Client: The target is a Rieske 2Fe-2S domain-containing protein from Paenibacillus.

Target sequence: MREILLGSEQTFRNMPVEIDIENKKYWILKDSDLDSYRLVSRKCPHAGALVEMEYGEMVCPMHGWSFDLHSGTCLNIPTKGLTAYTIIVIEGMLFAQM

Starting binder: GPAAGDGGDALSPDVLAFFILVDNRLERADRRIRNGSDPALTAEFMEDTHLRQTAFVDENPRNAYVRELAEEKQAELEALERRFRELNQ

Co-folded model of the target and the binder:
Amino acid sequence: MREILLGSEQTFRNMPVEIDIENKKYWILKDSDLDSYRLVSRKCPHAGALVEMEYGEMVCPMHGWSFDLHSGTCLNIPTKGLTAYTIIVIEGMLFAQM
Amino acid sequence: GPAAGDGGDALSPDVLAFFILVDNRLERADRRIRNGSDPALTAEFMEDTHLRQTAFVDENPRNAYVRELAEEKQAELEALERRFRELNQ
């Protein structure tokens, strides 16, 4: 398990926030619980295309799979989802556990 | 002659992928309508879906299957639009 510093909690006020880690694309999501954050991969589990924000929803443009804004769970196939990582907050700083 | 063999792409991978996309967009529209999701964005999403089908038909002018499928999916979209109007009047 690696801990990766993402930045200050104050920087991440307008969710979701796009972030690149090691040349891969992610979002920082805030759970409906105000004390909880999550990092999700933007790689679609279906065909690997980049998931984008369309009409207020996370969606893969290739085949139209949609993902829940809080969990990253696929709304089309509920056993699938975006790869997710825990974010912990230490003294106002966000760390991803990858 | 033009009657020969130019319909070889009727069910090409591109056509199949496009109509998979359309089916998932119709399901997404249905979910948004049922959930009461942002009505202005839902209306825009359905119009965008219509425009995508129009463009795909225009890009495949010799493919009657594309035209026929798009007409079927457009009828489904119009049924969703009627439900949307009934719930958001």

Consultant: Every structure and binding outcome here is a prediction from modeled complexes, with nothing measured.

Client: What does N24S/E44M/D48Y do to the binder in the first trial?

Consultant: It is predicted to destabilize the complex severely. In helix 1, N24 hydrogen-bonds to the target's H63 backbone and N76 and rests against G64. In helix 2, E44 and D48 lie against target Y55. Serine may be too short to replace N24, but the variant has no reliable pose and no substitution can be singled out.

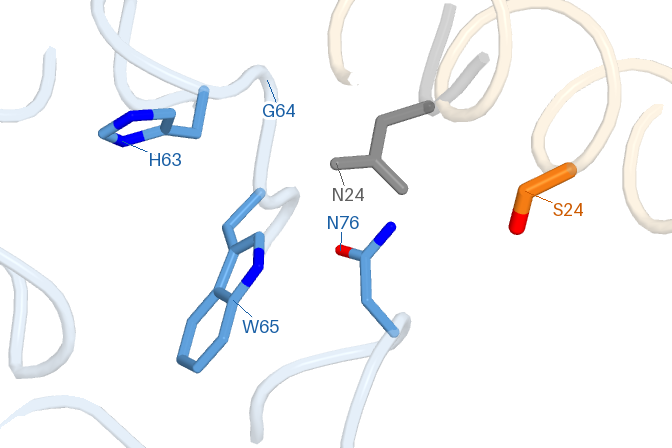
N24S is overlaid on the starting pose near target H63, G64, W65 and N76, with the old side chain gray, the new one orange and target residues blue. Throughout, dashed lines are the polar contacts of just the one model drawn; the text follows the consensus of the predictions, so the two can differ.

Client: And A17D, in helix 1?

Consultant: This is predicted to stabilize the complex. Alanine only grazes target M62 and H63, whereas aspartate sits against H63 and hydrogen-bonds to it. A short carboxylate is a natural partner for histidine, which probably explains the gain. A17D joins the baseline, the best design so far.

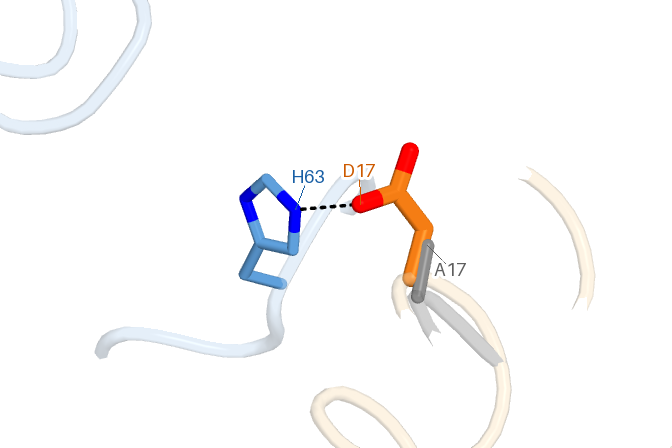
A17D is shown beside target H63.

Client: What about D17A/E27A/L69R?

Consultant: The prediction is a less stable complex. Restoring alanine gives up the hydrogen bond to target H63. Binder E27 only brushes target N76, and neither A27 nor either residue at 69, in helix 3, makes a lasting contact. The previous trial makes the reversal at 17 the likeliest cause.

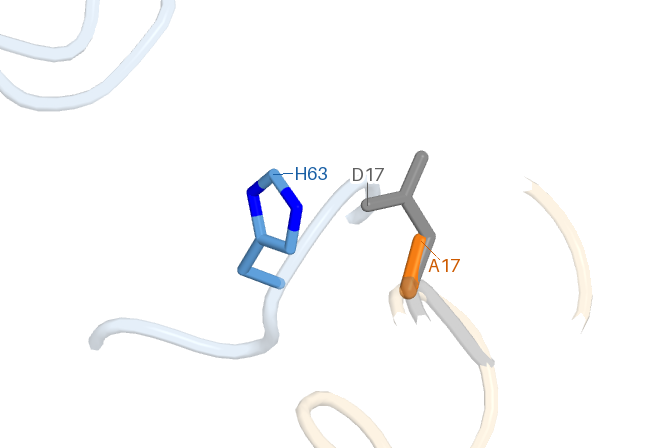
D17A is shown with target H63.

Client: How does N24R/R25L/E44D fare?

Consultant: It is predicted to be strongly destabilizing. R24 lies against target H63 and G64 but lacks asparagine's hydrogen bonds. Target E54 loses its salt bridge to position 25, now uncharged, and to binder R28 as well. D44 meets target Y55 and binder R31 gains a salt bridge to target E57, apparently too little compensation. The baseline stays.

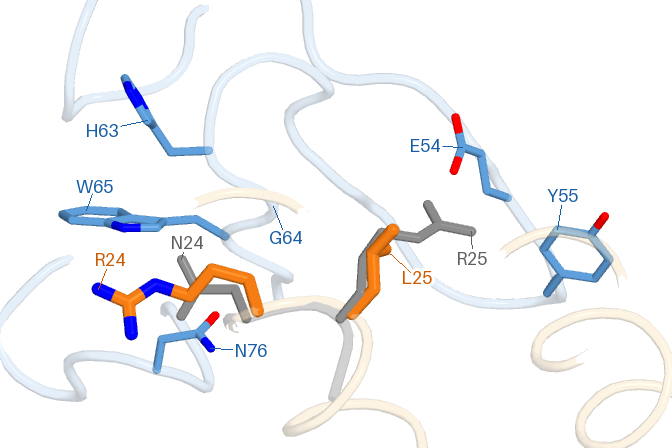
N24R and R25L appear with target E54, Y55, H63, G64, W65 and N76.

Client: What happens with D17F?

Consultant: Predicted stability falls sharply, and the binder cannot be placed with confidence. Phenylalanine cannot reproduce aspartate's hydrogen bond to target H63. Since alanine also lacks that bond yet keeps a pose, the ring's bulk may be a further problem.

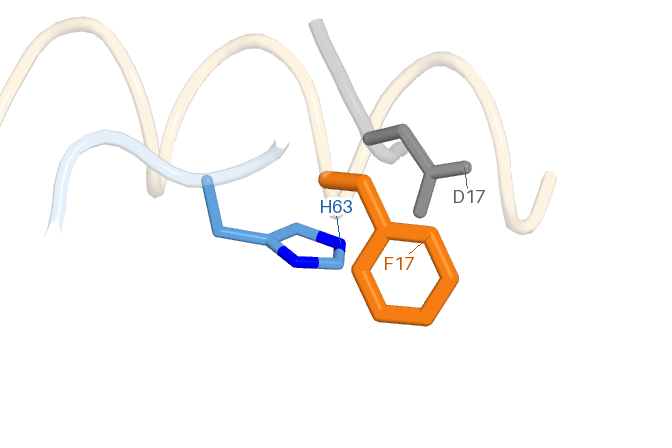
D17F is drawn next to target H63.

Client: And L21V/R28L/R31I, all in helix 1?

Consultant: Together they are predicted to destabilize the complex greatly. In the baseline, L21 rests on target H63 and R31 hydrogen-bonds to target S66. R28 forms salt bridges with target E54 and E57, bonds to the E54 backbone and touches V59. Valine and isoleucine branch near the backbone and suit helices less well, but without a trustworthy pose the cause remains open.

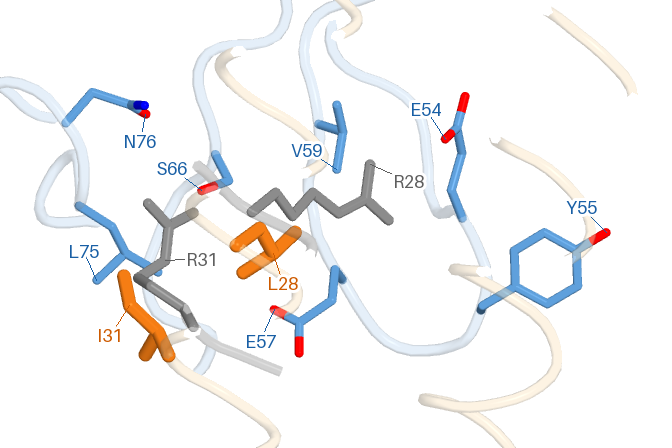
R28L and R31I are shown with target E54, Y55, E57, V59, S66, L75 and N76.

Client: What does R25L/R28E/R31W give?

Consultant: A far less stable complex is predicted, again with no dependable pose. The arginines that paired with target E54, E57 and S66 are all gone. Glutamate at 28 would also face the target's acidic patch, so repulsion is plausible, though this trial cannot isolate it.

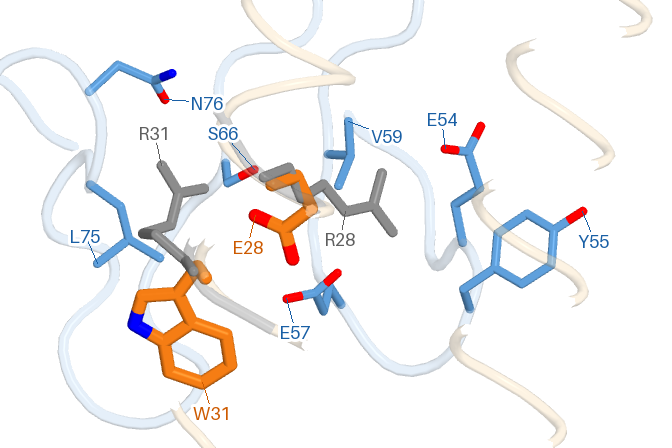
R28E and R31W are overlaid on the baseline pose near target E54, Y55, E57, V59, S66, L75 and N76.

Client: How about R32K, further along helix 1?

Consultant: It is predicted to destabilize the complex. Lysine keeps the salt bridge to target E57 and the hydrogen bond to the Y55 backbone, but loses arginine's close packing against E57. Binder R28 also loses its bond to the target E54 backbone, and binder L41 leaves Y55. Arginine's broad, flat tip seems to offer something beyond charge.

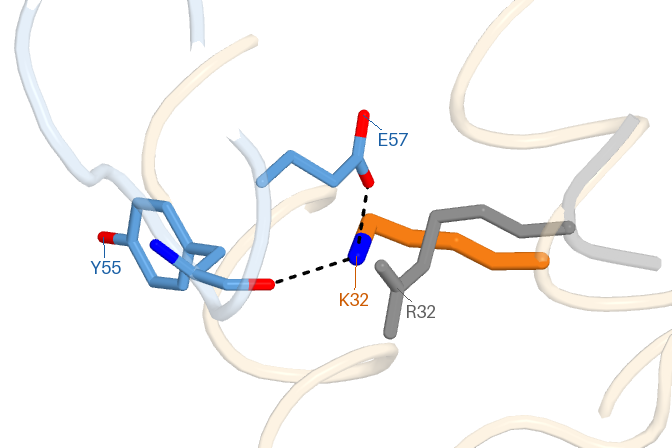
R32K is shown with target Y55 and E57.

Client: And R32M?

Consultant: That also lowers predicted stability. Methionine is long but uncharged, and keeps none of arginine's steady contacts with target Y55 and E57. Binder R31 picks up a salt bridge to E57, while L41 again comes away from Y55. The baseline keeps R32.

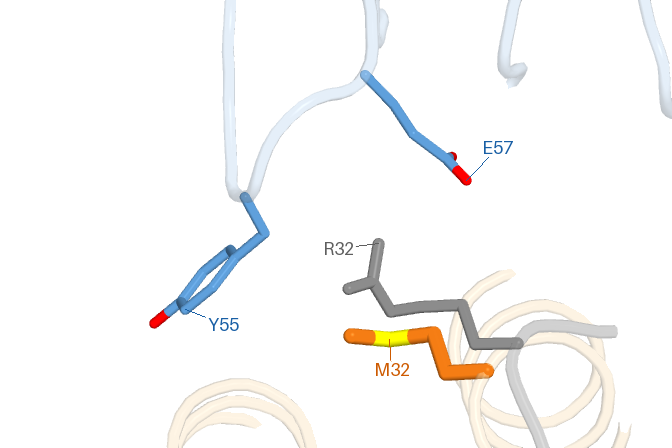
R32M appears beside target Y55 and E57.

Client: What comes of L21M/N24R/R25K?

Consultant: Heavy destabilization is predicted. M21 touches target M62 as well as H63, and K25 preserves the salt bridge to target E54. R24, however, retains only the contact with target G64, and binder R31 loses its bond to target S66. Both trials containing N24R lose asparagine's hydrogen bonds, making it a suspect, although it is never tested alone.

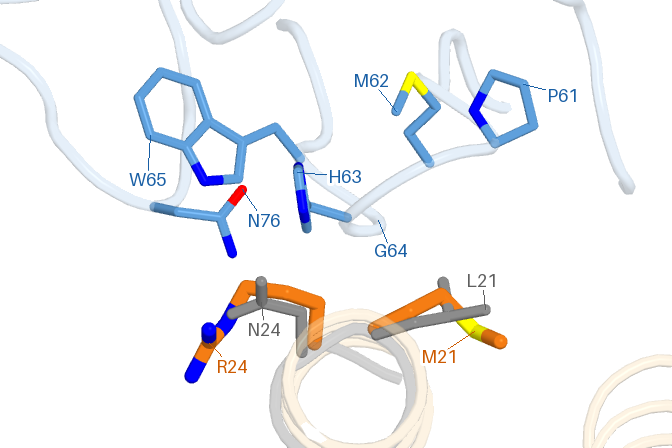
N24R and L21M are drawn with target P61, M62, H63, G64, W65 and N76.

Client: What about L21F by itself?

Consultant: The complex is predicted to become less stable. Leucine rests on target H63, while phenylalanine also reaches P61 and G64. The contacts do not explain the loss, but they show that touching more of this loop is not necessarily better.

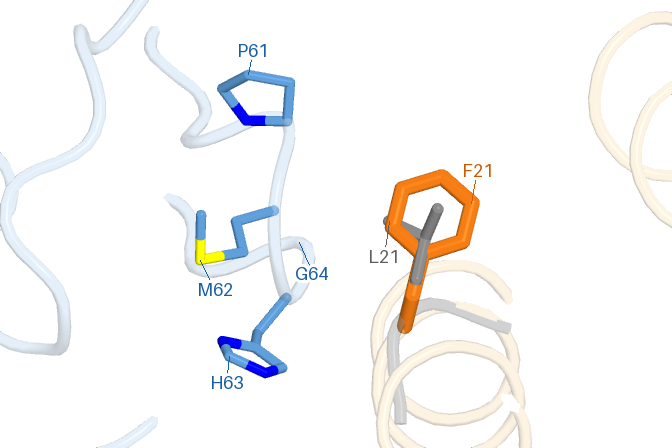
L21F is shown against target P61, M62, H63 and G64.

Client: And R25K/E44F/F45M?

Consultant: This combination is predicted to destabilize the complex. K25 now hardly reaches target E54, where arginine made a salt bridge. F44 gains packing on target Y55, but M45 only skims the ring that F45 lay against. Either weakened contact could contribute.

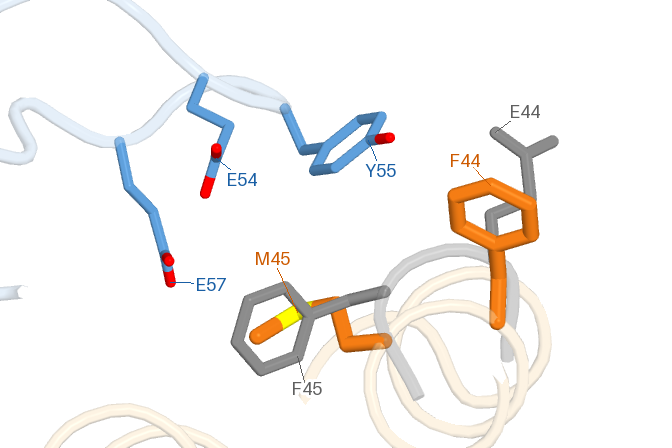
F45M and E44F appear with target E54, Y55 and E57.

Client: What does R28L do alone?

Consultant: It is predicted to stabilize the complex, and it enters the baseline. Arginine's salt bridges to target E54 and E57, its backbone hydrogen bond and its V59 contact give way to leucine packing against E57 and S66. Binder R31 also loses its bond to S66, and binder D48 now sits near the like-charged E54.

Those contacts alone would not suggest a gain. Perhaps a compact nonpolar side chain is cheaper to bury here than a flexible, charged one. The result also suggests that the loss with L21V/R28L/R31I involves the other substitutions.

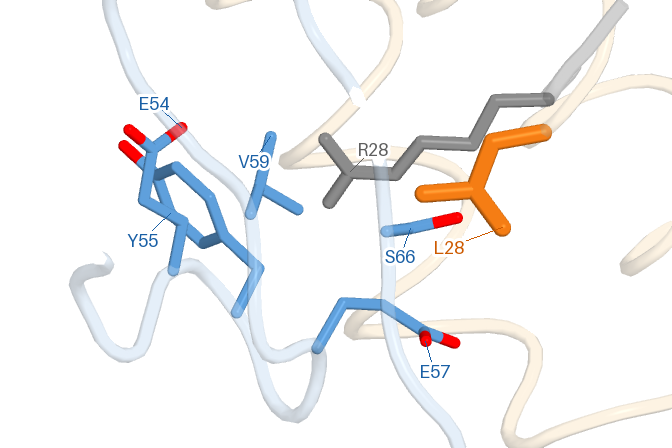
R28L is shown with target E54, Y55, E57, V59 and S66.

Client: How does E44W fare, in helix 2?

Consultant: A large loss of stability is predicted, with no credible pose. Binder E44 lies against target Y55 in the baseline. Tryptophan may be too large for that space, though there are no reliable new contacts to confirm it.

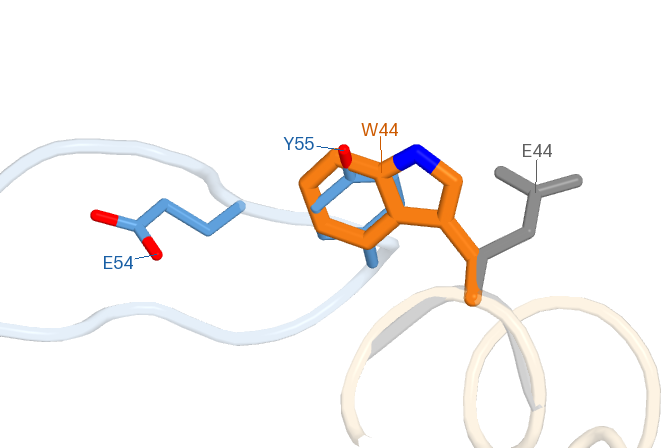
E44W is overlaid on the baseline pose near target E54 and Y55.

Client: And D48Y?

Consultant: It too is predicted to destabilize the complex severely, leaving the pose uncertain. Binder D48 touches target Y55 and sits close to target E54. Tyrosine removes that meeting of negative charges, but its ring may crowd Y55. This substitution could also account for much of the loss in the first trial.

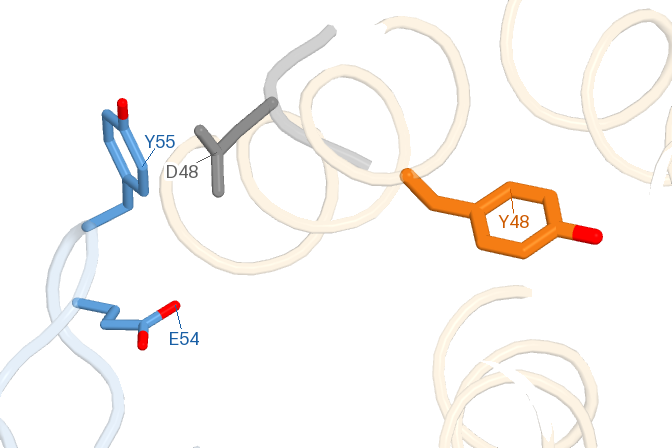
D48Y is superimposed on the baseline pose beside target E54 and Y55.

Client: What about L28V?

Consultant: Predicted stability is essentially unchanged. Valine keeps leucine's packing against target E57 but no longer reaches S66, so that contact seems dispensable. Either modest nonpolar side chain appears to serve, and the baseline retains leucine.

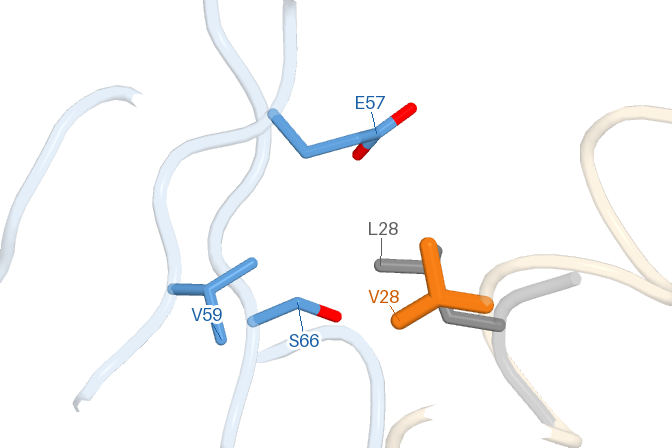
L28V is drawn with target E57, V59 and S66.

Client: What happens with L11V/E44K/F45Q?

Consultant: These are predicted to destabilize the complex substantially. Binder position 11, in a loop, makes no steady contact either way, and K44 still meets target Y55. Q45 trades aromatic packing on Y55 for a hydrogen bond to target E57. In helix 1, L21 gains target M62, but N24 leaves G64 and L28 leaves E57 and S66. Losing F45 may shift the binder, though the substitutions cannot be separated.

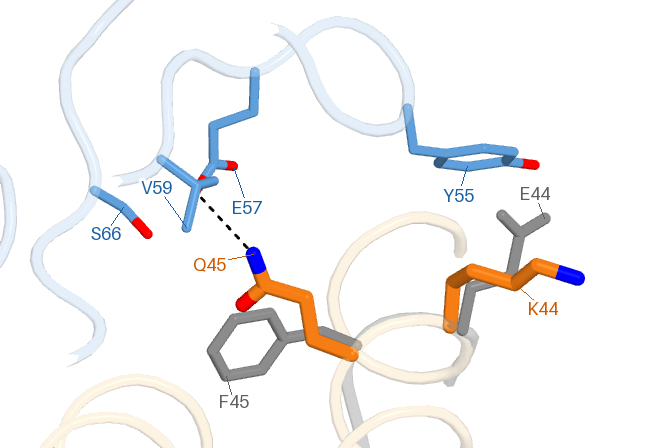
F45Q and E44K appear with target Y55, E57, V59 and S66, with the earlier binder laid onto the new pose.

Client: And S12T/T49I/E68D?

Consultant: The set is predicted to stabilize the complex, and all three join the baseline. Binder position 12 is in a loop, 49 in helix 2 and 68 in helix 3. None holds a steady target contact before or after, so the interface does not explain the gain. An effect on the binder's own fold is possible.

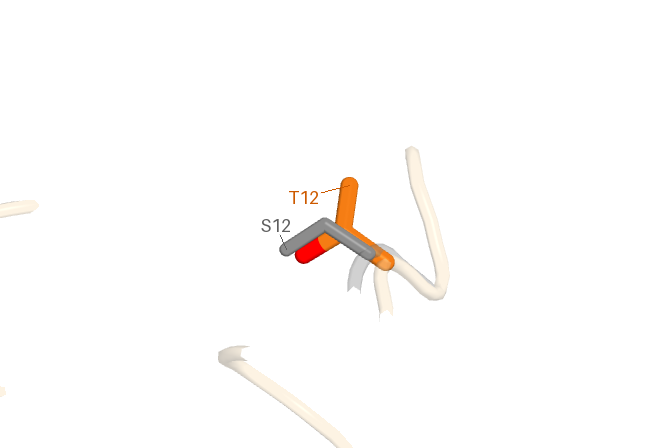
S12T is shown with no target residue near enough to draw.

Client: How does E44M do alone?

Consultant: It is predicted to leave stability about the same. Methionine lies against target Y55 just as glutamate does, suggesting that a flexible, unbranched chain suffices here, charged or not. The baseline keeps E44.

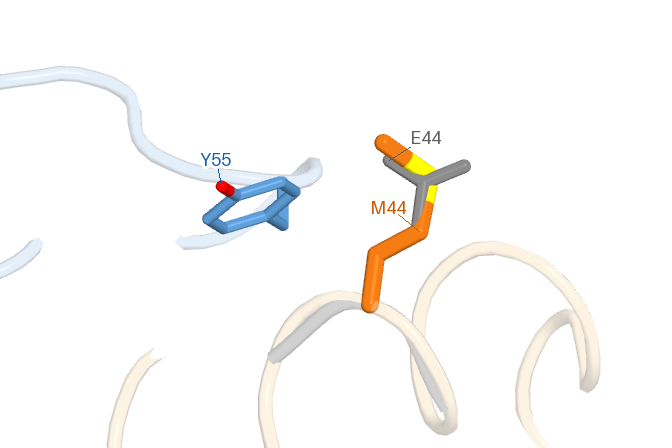
E44M is shown beside target Y55.

Client: Which design is best overall?

Consultant: The one carrying S12T/A17D/R28L/T49I/E68D. It is predicted to form a much more stable complex than the starting binder, and its interface is modeled with confidence.

Its sequence: GPAAGDGGDALTPDVLDFFILVDNRLELADRRIRNGSDPALTAEFMEDIHLRQTAFVDENPRNAYVRDLAEEKQAELEALERRFRELNQ

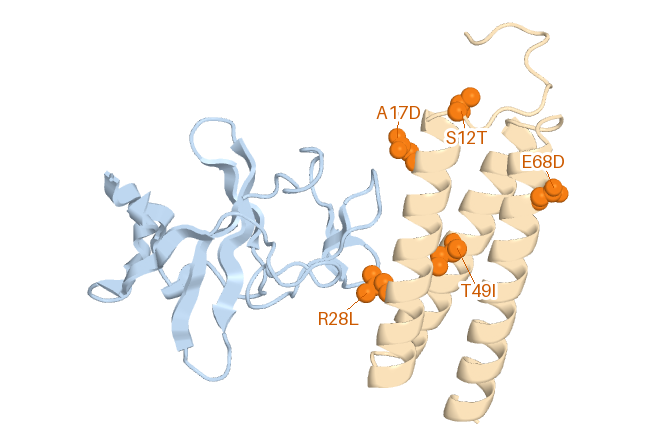
The whole final complex shows the target in pale blue and the binder in pale orange, with side chains that differ from the start as orange spheres.

Client: So what does this target want from a binder?

Consultant: At the target's H63 loop, the predictions favor a short hydrogen-bonding partner, binder D17, with aliphatic I20 and L21 alongside. Binder N24 bonds to the H63 backbone and N76, while R31 rests against target L75. Phenylalanine is disfavored at both 17 and 21.

At the target's acidic patch, they favor binder R25 and R52 opposite E54, and R32 opposite E57, where neither lysine nor methionine matches arginine. Position 28 does better with leucine or valine, despite the lost salt bridges.

Around target Y55, they favor keeping binder L41, F45 and D48, with glutamate or methionine at 44, and avoiding tryptophan at 44 or tyrosine at 48. The preferences for N24, R25 and F45 are less certain because they rest on combined substitutions, and I20, L41 and R52 are supported only by their modeled contacts.